A nanobody against a fungal ADF-H domain

The surface covered by the nanobody in this study was a patchwork of helix, loop and strand, with charged side chains alongside aromatic and aliphatic ones. It belonged to an ADF-H domain-containing protein from Basidiomycota, of which the sequence here may be a single domain. All structures and binding outcomes were computed predictions, with no measured affinities behind them.

Target sequence: MSHTVDIPQELKDSLRKFRFARRSSGNAALVIKINKQKLLMEEVEQFDNITPEDLAEELPDSSPRYVVLSYELNHPDGRKSFPLVIINWAPPSCETGMLTLHASGFLDFQTTADVGKVVEIRDGAEGLTKEALDAHLLGK

Starting nanobody: QVQLVESGGGLVQPGRSLRLSCAASGYSIRLLTAAWYRQAPGKQRELVASIGFSGSTDYADSVKGRFTISRDNGKNTVYLQMNSLKPEDTAVYYCNVGNGEYWGQGTQVTVSS

The two are predicted to dock like this:
């Protein structure tokens, strides 16, 4: 595995804190980007209580992101849970050099975030919806 | 449906060991974080240990060096090895996978001289 993009300790700490936070309602998201000039990953923003559709509108059309999402999942039996999932955000208008860096850093990011489930979003905002997430997470 | 079944609890003297098991059925836990929580009478449920998708572990300070969490994805099972047990470890122990997604019914551990 190549380590061409560094993951700073403060980001590792944020990811751990995000993973272990207790949640009782709503969705939370932690958004990470690669800083091309510094060759490191940076926390861009953290959202609390955001819908998938609103999250999609906050993500850039032309730049990739790693997102760790705590998703409020309502099960058919009435039970509620908050699974963690990585949204691998890589819309079609991204610059090729940024897509290459994004791809090269993904496995190191996933291992560091310690989140096994991944949703690939390559079609931009229309791909990131409650319906799509429910289908992915309940279909397992 | 998804079930988590804990086993291995019991009554033991201080200083002894127990090994808890949590067998999952109806769902593969390979991609999920697994954890053990405990709840003593009149107290809030607390995280004891967790083990992530990558195998990374984390422990409550009160159990570090004494407890070891592990997983066997081939058996779809999570374990908690509890050594040097103390009376304050007395609680119902709950298995959890998926950061709250699935819970077992709990197994009682009682440490009494």
């Amino acid at each position: 595995m190549s380590h061409t993009v560094d993951i700073p300790q403060e980001l590792k700490d944020s990811l751990r804190k995000f993973r272990f936070a207790r949640r009782s309602s709503g969705n939370a998201a932690l958004v990470i980007k690669i800083n091309k000039q510094k060759l490191l990953m940076e926390e861009v923003e953290q959202f609390d209580n955001i819908t998938p559709e609103d999250l999609a509108e906050e993500l850039p059309d032309s730049s990739p992101r790693y997102v760790v999402l705590s998703y409020e999942l309502n099960h058919p039996d009435g039970r509620k849970s908050f699974p963690l999932v990585i949204i691998n955000w890589a819309p079609p208008s991204c610059e090729t050099g940024m897509l290459t860096l994004h791809a090269s850093g993904f496995l190191d990011f996933q291992t560091t975030a310690d989140v096994g489930k991944v949703v690939e979003i390559r079609d931009g905002a229309e791909g990131l919806t409650k319906e799509a997430l429910d289908a992915h997470l309940l279909g397992k | 449906q998804v079930q988590l079944v804990e086993s291995g609890g019991g009554l033991v003297q201080p200083g002894r060991s127990l090994r808890l098991s949590c067998a999952a059925s109806g769902y593969s836990i390979r991609l999920l974080t697994a954890a053990w929580y405990r709840q003593a009478p009149g107290k809030q449920r607390e995280l004891v240990a967790s083990i992530g998708f990558s195998g990374s572990t984390d422990y409550a300070d009160s159990v570090k060096g004494r407890f070891t969490i592990s997983r066997d994805n081939g058996k779809n099972t999570v374990y908690l090895q509890m050594n040097s047990l103390k009376p304050e470890d007395t609680a119902v122990y709950y298995c959890n996978v998926g950061n709250g997604e699935y819970w077992g019914q709990g197994t009682q551990v009682t440490v009494s001289s």

Residues are numbered sequentially along each chain rather than by an antibody scheme, and mutations always refer to the nanobody. Each candidate was made from, and compared with, the baseline, the best design up to that point.

1. Gly98→Tyr put a large ring in CDR3, where glycine had only grazed target Pro83. The mutation was predicted to be very harmful. No reliable binding pose emerged, perhaps because the position left no room for a ring.

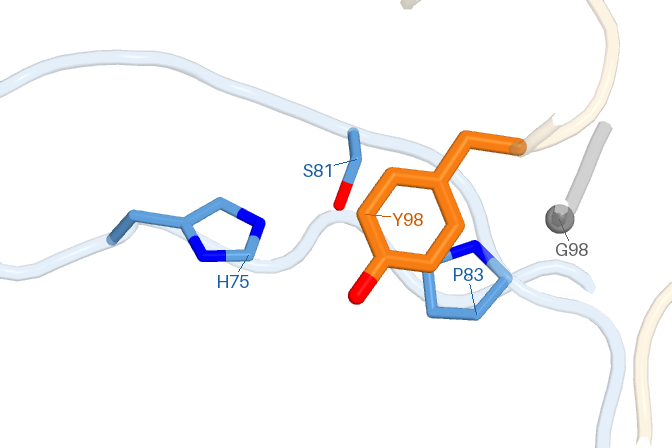
Gly98→Tyr near target His75, Ser81 and Pro83, with the old residue in gray, the new one in orange and the target's residues in blue. In every panel, a dashed line is a polar contact in that particular model; a bond that most other predictions lack is treated as absent in the text.

2. Leu32→Pro replaced a CDR1 side chain that rested against target Lys117. It was predicted to be harmful, and the complex could not be modelled with confidence. Proline may have both given up that packing and constrained the loop's backbone.

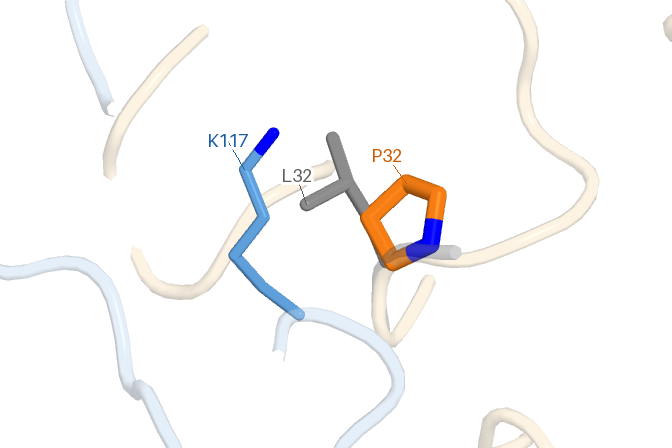
Leu32→Pro beside target Lys117.

3. Gly52→Ser added a small polar side chain in CDR2, at a position in faint contact with target Asp114. This change was predicted to be harmful. The nanobody found no convincing placement, suggesting that the site needed glycine's small size or its backbone freedom.

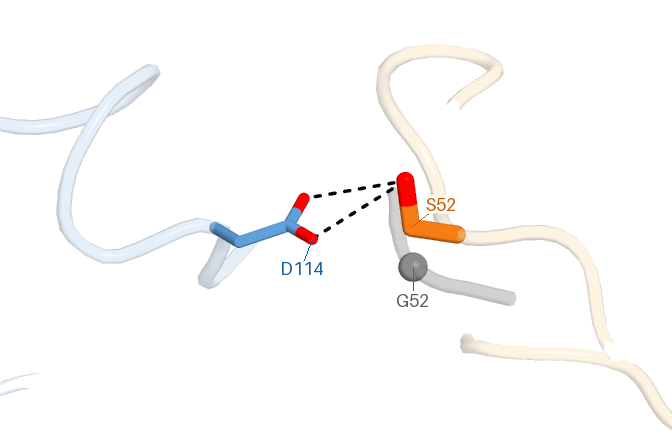
Gly52→Ser beside target Asp114.

4. Gly100→Asn altered a CDR3 residue that just brushed target Ser81. Predicted to be very helpful, it became part of the baseline. Asn100 hydrogen-bonded to the backbone of target Ala21 and Arg23 and lay against Arg22, Arg23 and Phe82. Elsewhere, nanobody Leu31 gained a main-chain hydrogen bond with target Gly116, framework Leu47 met target Phe20, and nanobody Asn99 bonded to the backbone of target Arg19, while nanobody Glu101 lost its backbone bond to target Arg79. An amide can both donate and accept hydrogen bonds, which probably let it grip the target's loop and settle the wider interface.

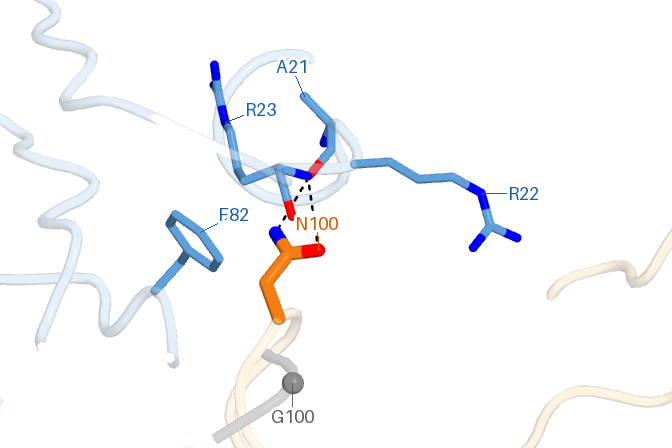
Gly100→Asn among target Ala21, Arg22, Arg23 and Phe82.

5. Tyr27→Phe removed a hydroxyl from CDR1. The tyrosine had originally hydrogen-bonded to target Lys117, but in the current baseline it scarcely reached that residue. The mutation was predicted to be helpful and was carried forward. Phe27 made no lasting contact with the target, so the contacts did not explain the gain.

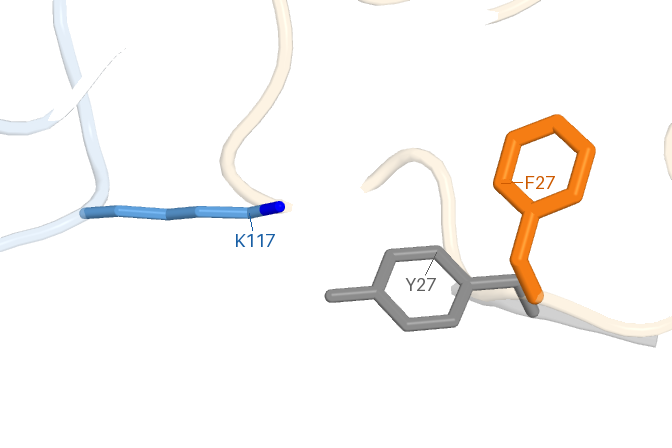
Tyr27→Phe near target Lys117.

6. Asn100→Gly removed the side chain bonded to the backbone of target Ala21 and Arg23, at a residue that also shared a main-chain bond with Phe82. The reversal was predicted to be very harmful. Glycine only skimmed target Lys80 and Ser81, and nanobody Leu31, Thr33 and Leu47 lost their respective interactions with target Gly116, Asp114 and Phe20. Bonds returned from nanobody Ser54 to target Asp114 and from Glu101 to target Arg79, but apparently could not make up for the missing anchor.

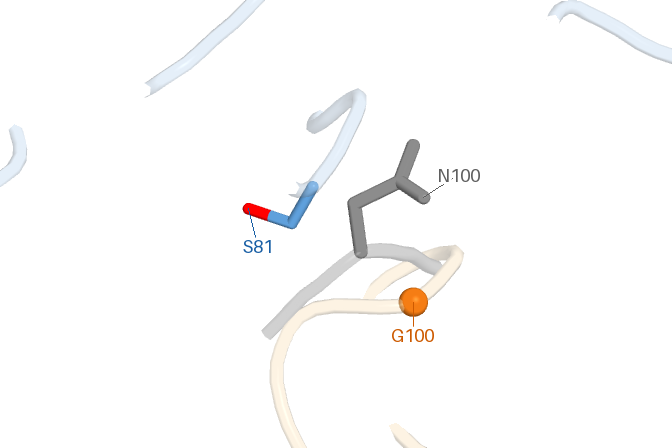
Asn100→Gly near target Ser81, with the old binder laid onto the new pose.

7. Phe53→Arg/Tyr102→Phe changed CDR2 and CDR3 together. Phe53 had lain across target Gln110, Asp114, Val115 and Gly116, whereas Tyr102 hardly met target Arg79. The pair was predicted to be very harmful. Arg53 kept a backbone bond to Asp114 and most of the packing but lost Gln110, and nanobody Leu31 lost its hold on target Gly116. Phe102 remained peripheral. A flexible, charged chain may have covered this patch less well than a flat ring, although neither mutation was tested alone.

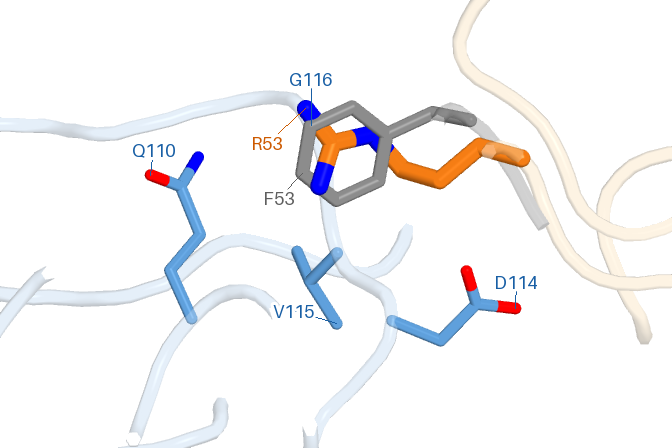
Phe53→Arg against target Gln110, Asp114, Val115 and Gly116.

8. Gly52→Arg/Tyr102→Phe combined mutations at residues in marginal contact with target Asp114 and Arg79, respectively. The candidate's changes were predicted to be very harmful, and no dependable pose was found. Crowding at position 52 would agree with the serine result, but a contribution from Phe102 could not be excluded.

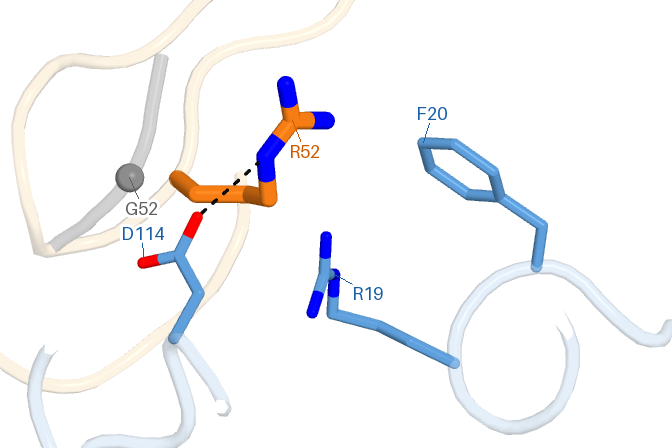
Gly52→Arg near target Arg19, Phe20 and Asp114.

9. Ser54→His/Asn99→Ile replaced a CDR2 serine that grazed target Thr111 and a CDR3 asparagine that bonded to the backbone of target Arg19 and touched Arg19 and Leu84. Together they were predicted to be helpful, and both entered the baseline. His54 rested on Thr111 and Ile99 on Arg19 and Phe20, while nanobody Asn100 lost contact with target Arg22. Better packing plausibly outweighed the lost hydrogen bond, but the credit could not be divided between the mutations.

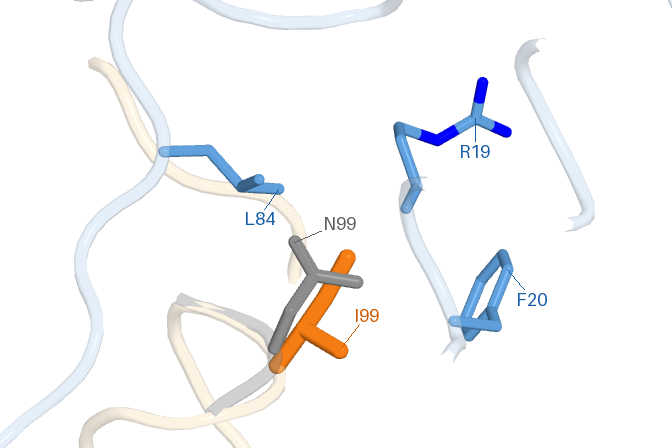
Asn99→Ile beside target Arg19, Phe20 and Leu84.

10. Ile99→Trp enlarged the side chain nestled against target Arg19 and Phe20. The substitution was predicted to be harmful. Tryptophan kept Phe20 but lost Arg19, suggesting that a compact shape mattered more here than extra hydrophobic area.

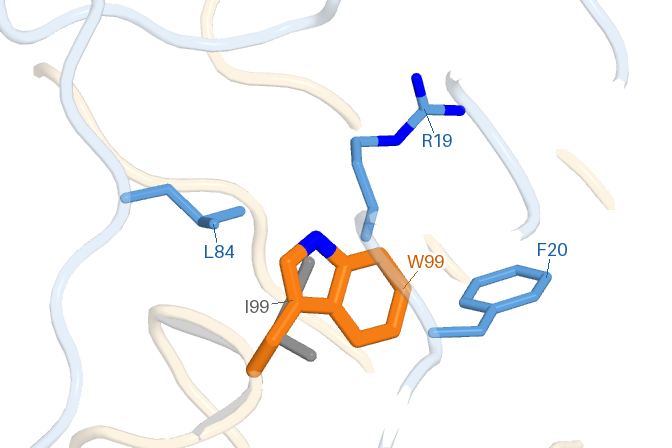
Ile99→Trp beside target Arg19, Phe20 and Leu84.

11. Ile99→Gln/Asn100→Phe exchanged the polar and nonpolar characters of two neighbours, the first packed against target Arg19 and Phe20, the second bonded to the backbone of Ala21 and Arg23. The exchange was predicted to be very harmful, leaving no trustworthy model of the complex. A phenyl ring cannot supply the amide's hydrogen bonds, a likely cause, though Gln99 may also have contributed.

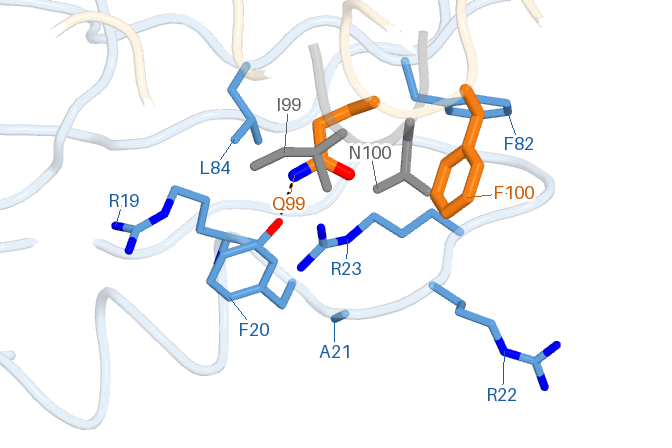
Ile99→Gln/Asn100→Phe among target Arg19, Phe20, Ala21, Arg22, Arg23, Phe82 and Leu84.

12. Phe53→Gln/Asn100→Ser altered both the ring covering target Gln110 and Asp114 to Gly116 and the amide holding target Ala21 and Arg23. This combination was predicted to be very harmful. No pose could be assigned reliably. Serine may have been too short to replace asparagine, and glutamine too polar to replace the ring, but their effects were not separable.

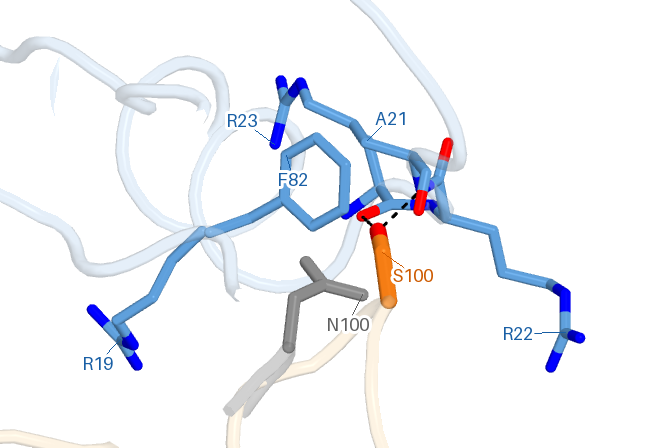
Asn100→Ser among target Arg19, Ala21, Arg22, Arg23 and Phe82.

13. Glu101→Leu removed the charge from a CDR3 residue that lay against target Ser81 and Pro83 and formed a salt bridge with Lys117. The mutation was predicted to be very harmful. Leucine kept that packing and added target Phe82, but the salt bridge was gone. Nanobody Leu31 also lost target Lys117, and Asn100 its main-chain bond with Phe82. The carboxylate had probably helped organize its surroundings in a way that nonpolar contact could not.

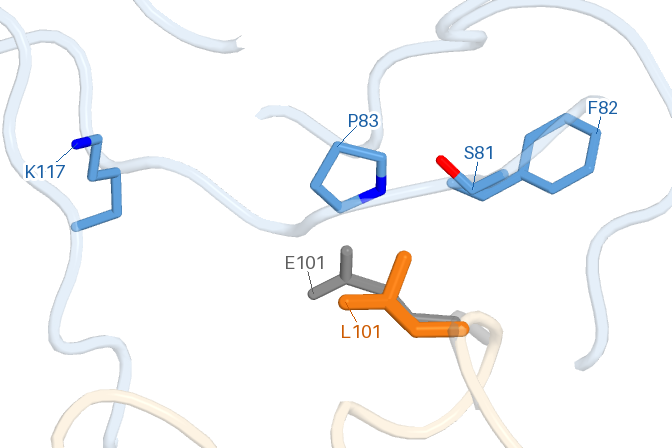
Glu101→Leu among target Ser81, Phe82, Pro83 and Lys117.

14. Asn100→Val placed a branched hydrocarbon of similar size where the amide had bonded to target Ala21 and Arg23. On its own, this was predicted to be very harmful. Valine made only glancing contact with Ala21, and the salt bridges from nanobody Asp58 to target Arg16 and from Glu101 to target Lys117 disappeared. Filling the space was apparently no substitute for hydrogen bonding.

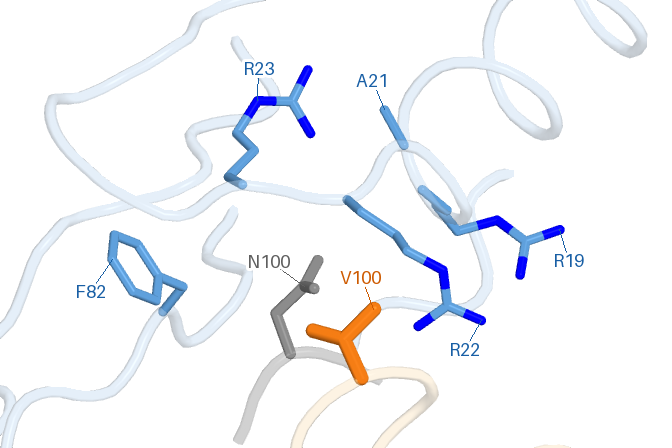
Asn100→Val among target Arg19, Ala21, Arg22, Arg23 and Phe82.

15. Tyr102→Ser shortened a CDR3 side chain that only brushed target Arg79. The change was predicted to be harmful, and the baseline stayed as it was. Serine had no persistent target contact. So small a loss hardly explained the result, and the tyrosine may instead have supported the loop's shape.

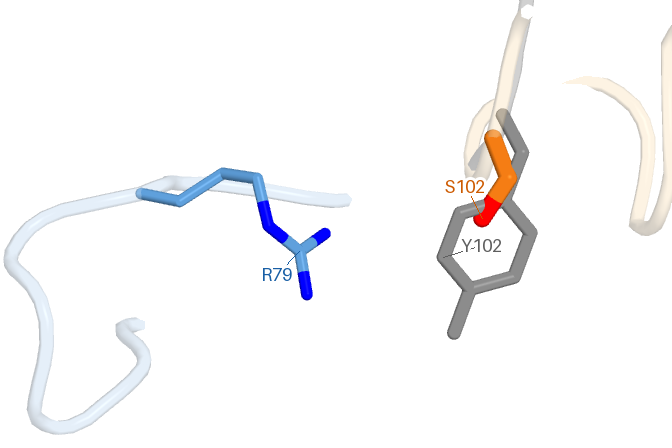
Tyr102→Ser near target Arg79.

The best design overall was candidate 9, carrying Tyr27→Phe/Ser54→His/Asn99→Ile/Gly100→Asn. Its interface was modelled with confidence, and its predicted binding was far better than that of the starting nanobody.

Final sequence: QVQLVESGGGLVQPGRSLRLSCAASGFSIRLLTAAWYRQAPGKQRELVASIGFHGSTDYADSVKGRFTISRDNGKNTVYLQMNSLKPEDTAVYYCNVGINEYWGQGTQVTVSS

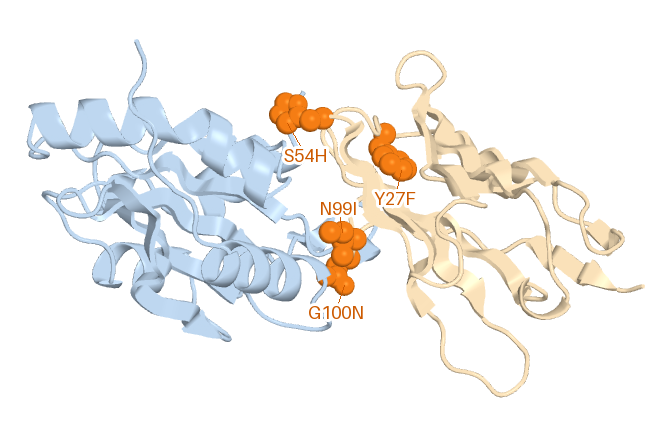
The final complex, with the target in pale blue, the nanobody in pale orange and the side chains that differ from the start as orange spheres.

Against this target, the predictions favored a CDR3 with three distinct neighbours: a compact hydrophobic residue at 99 against target Arg19 and Phe20, asparagine at 100 to bond with the backbone of Ala21 and Arg23, and glutamate at 101 to pair with Lys117. In CDR2 they favored phenylalanine at 53 over the target's Asp114 to Gly116 loop and histidine at 54 against Thr111, though changes at these positions were tested only in pairs with others. Nanobody Leu31, Thr33, Leu47 and Asp58 completed the modelled interface, meeting target Gly116, Asp114, Phe20 and Arg16, respectively. Away from the main contacts, phenylalanine was preferred at 27 and tyrosine over serine at 102. The predictions argued against replacing the glycines at 52 and 98, introducing proline at 32 or tryptophan at 99, and above all giving up the amide at 100 or the charge at 101 for nonpolar bulk.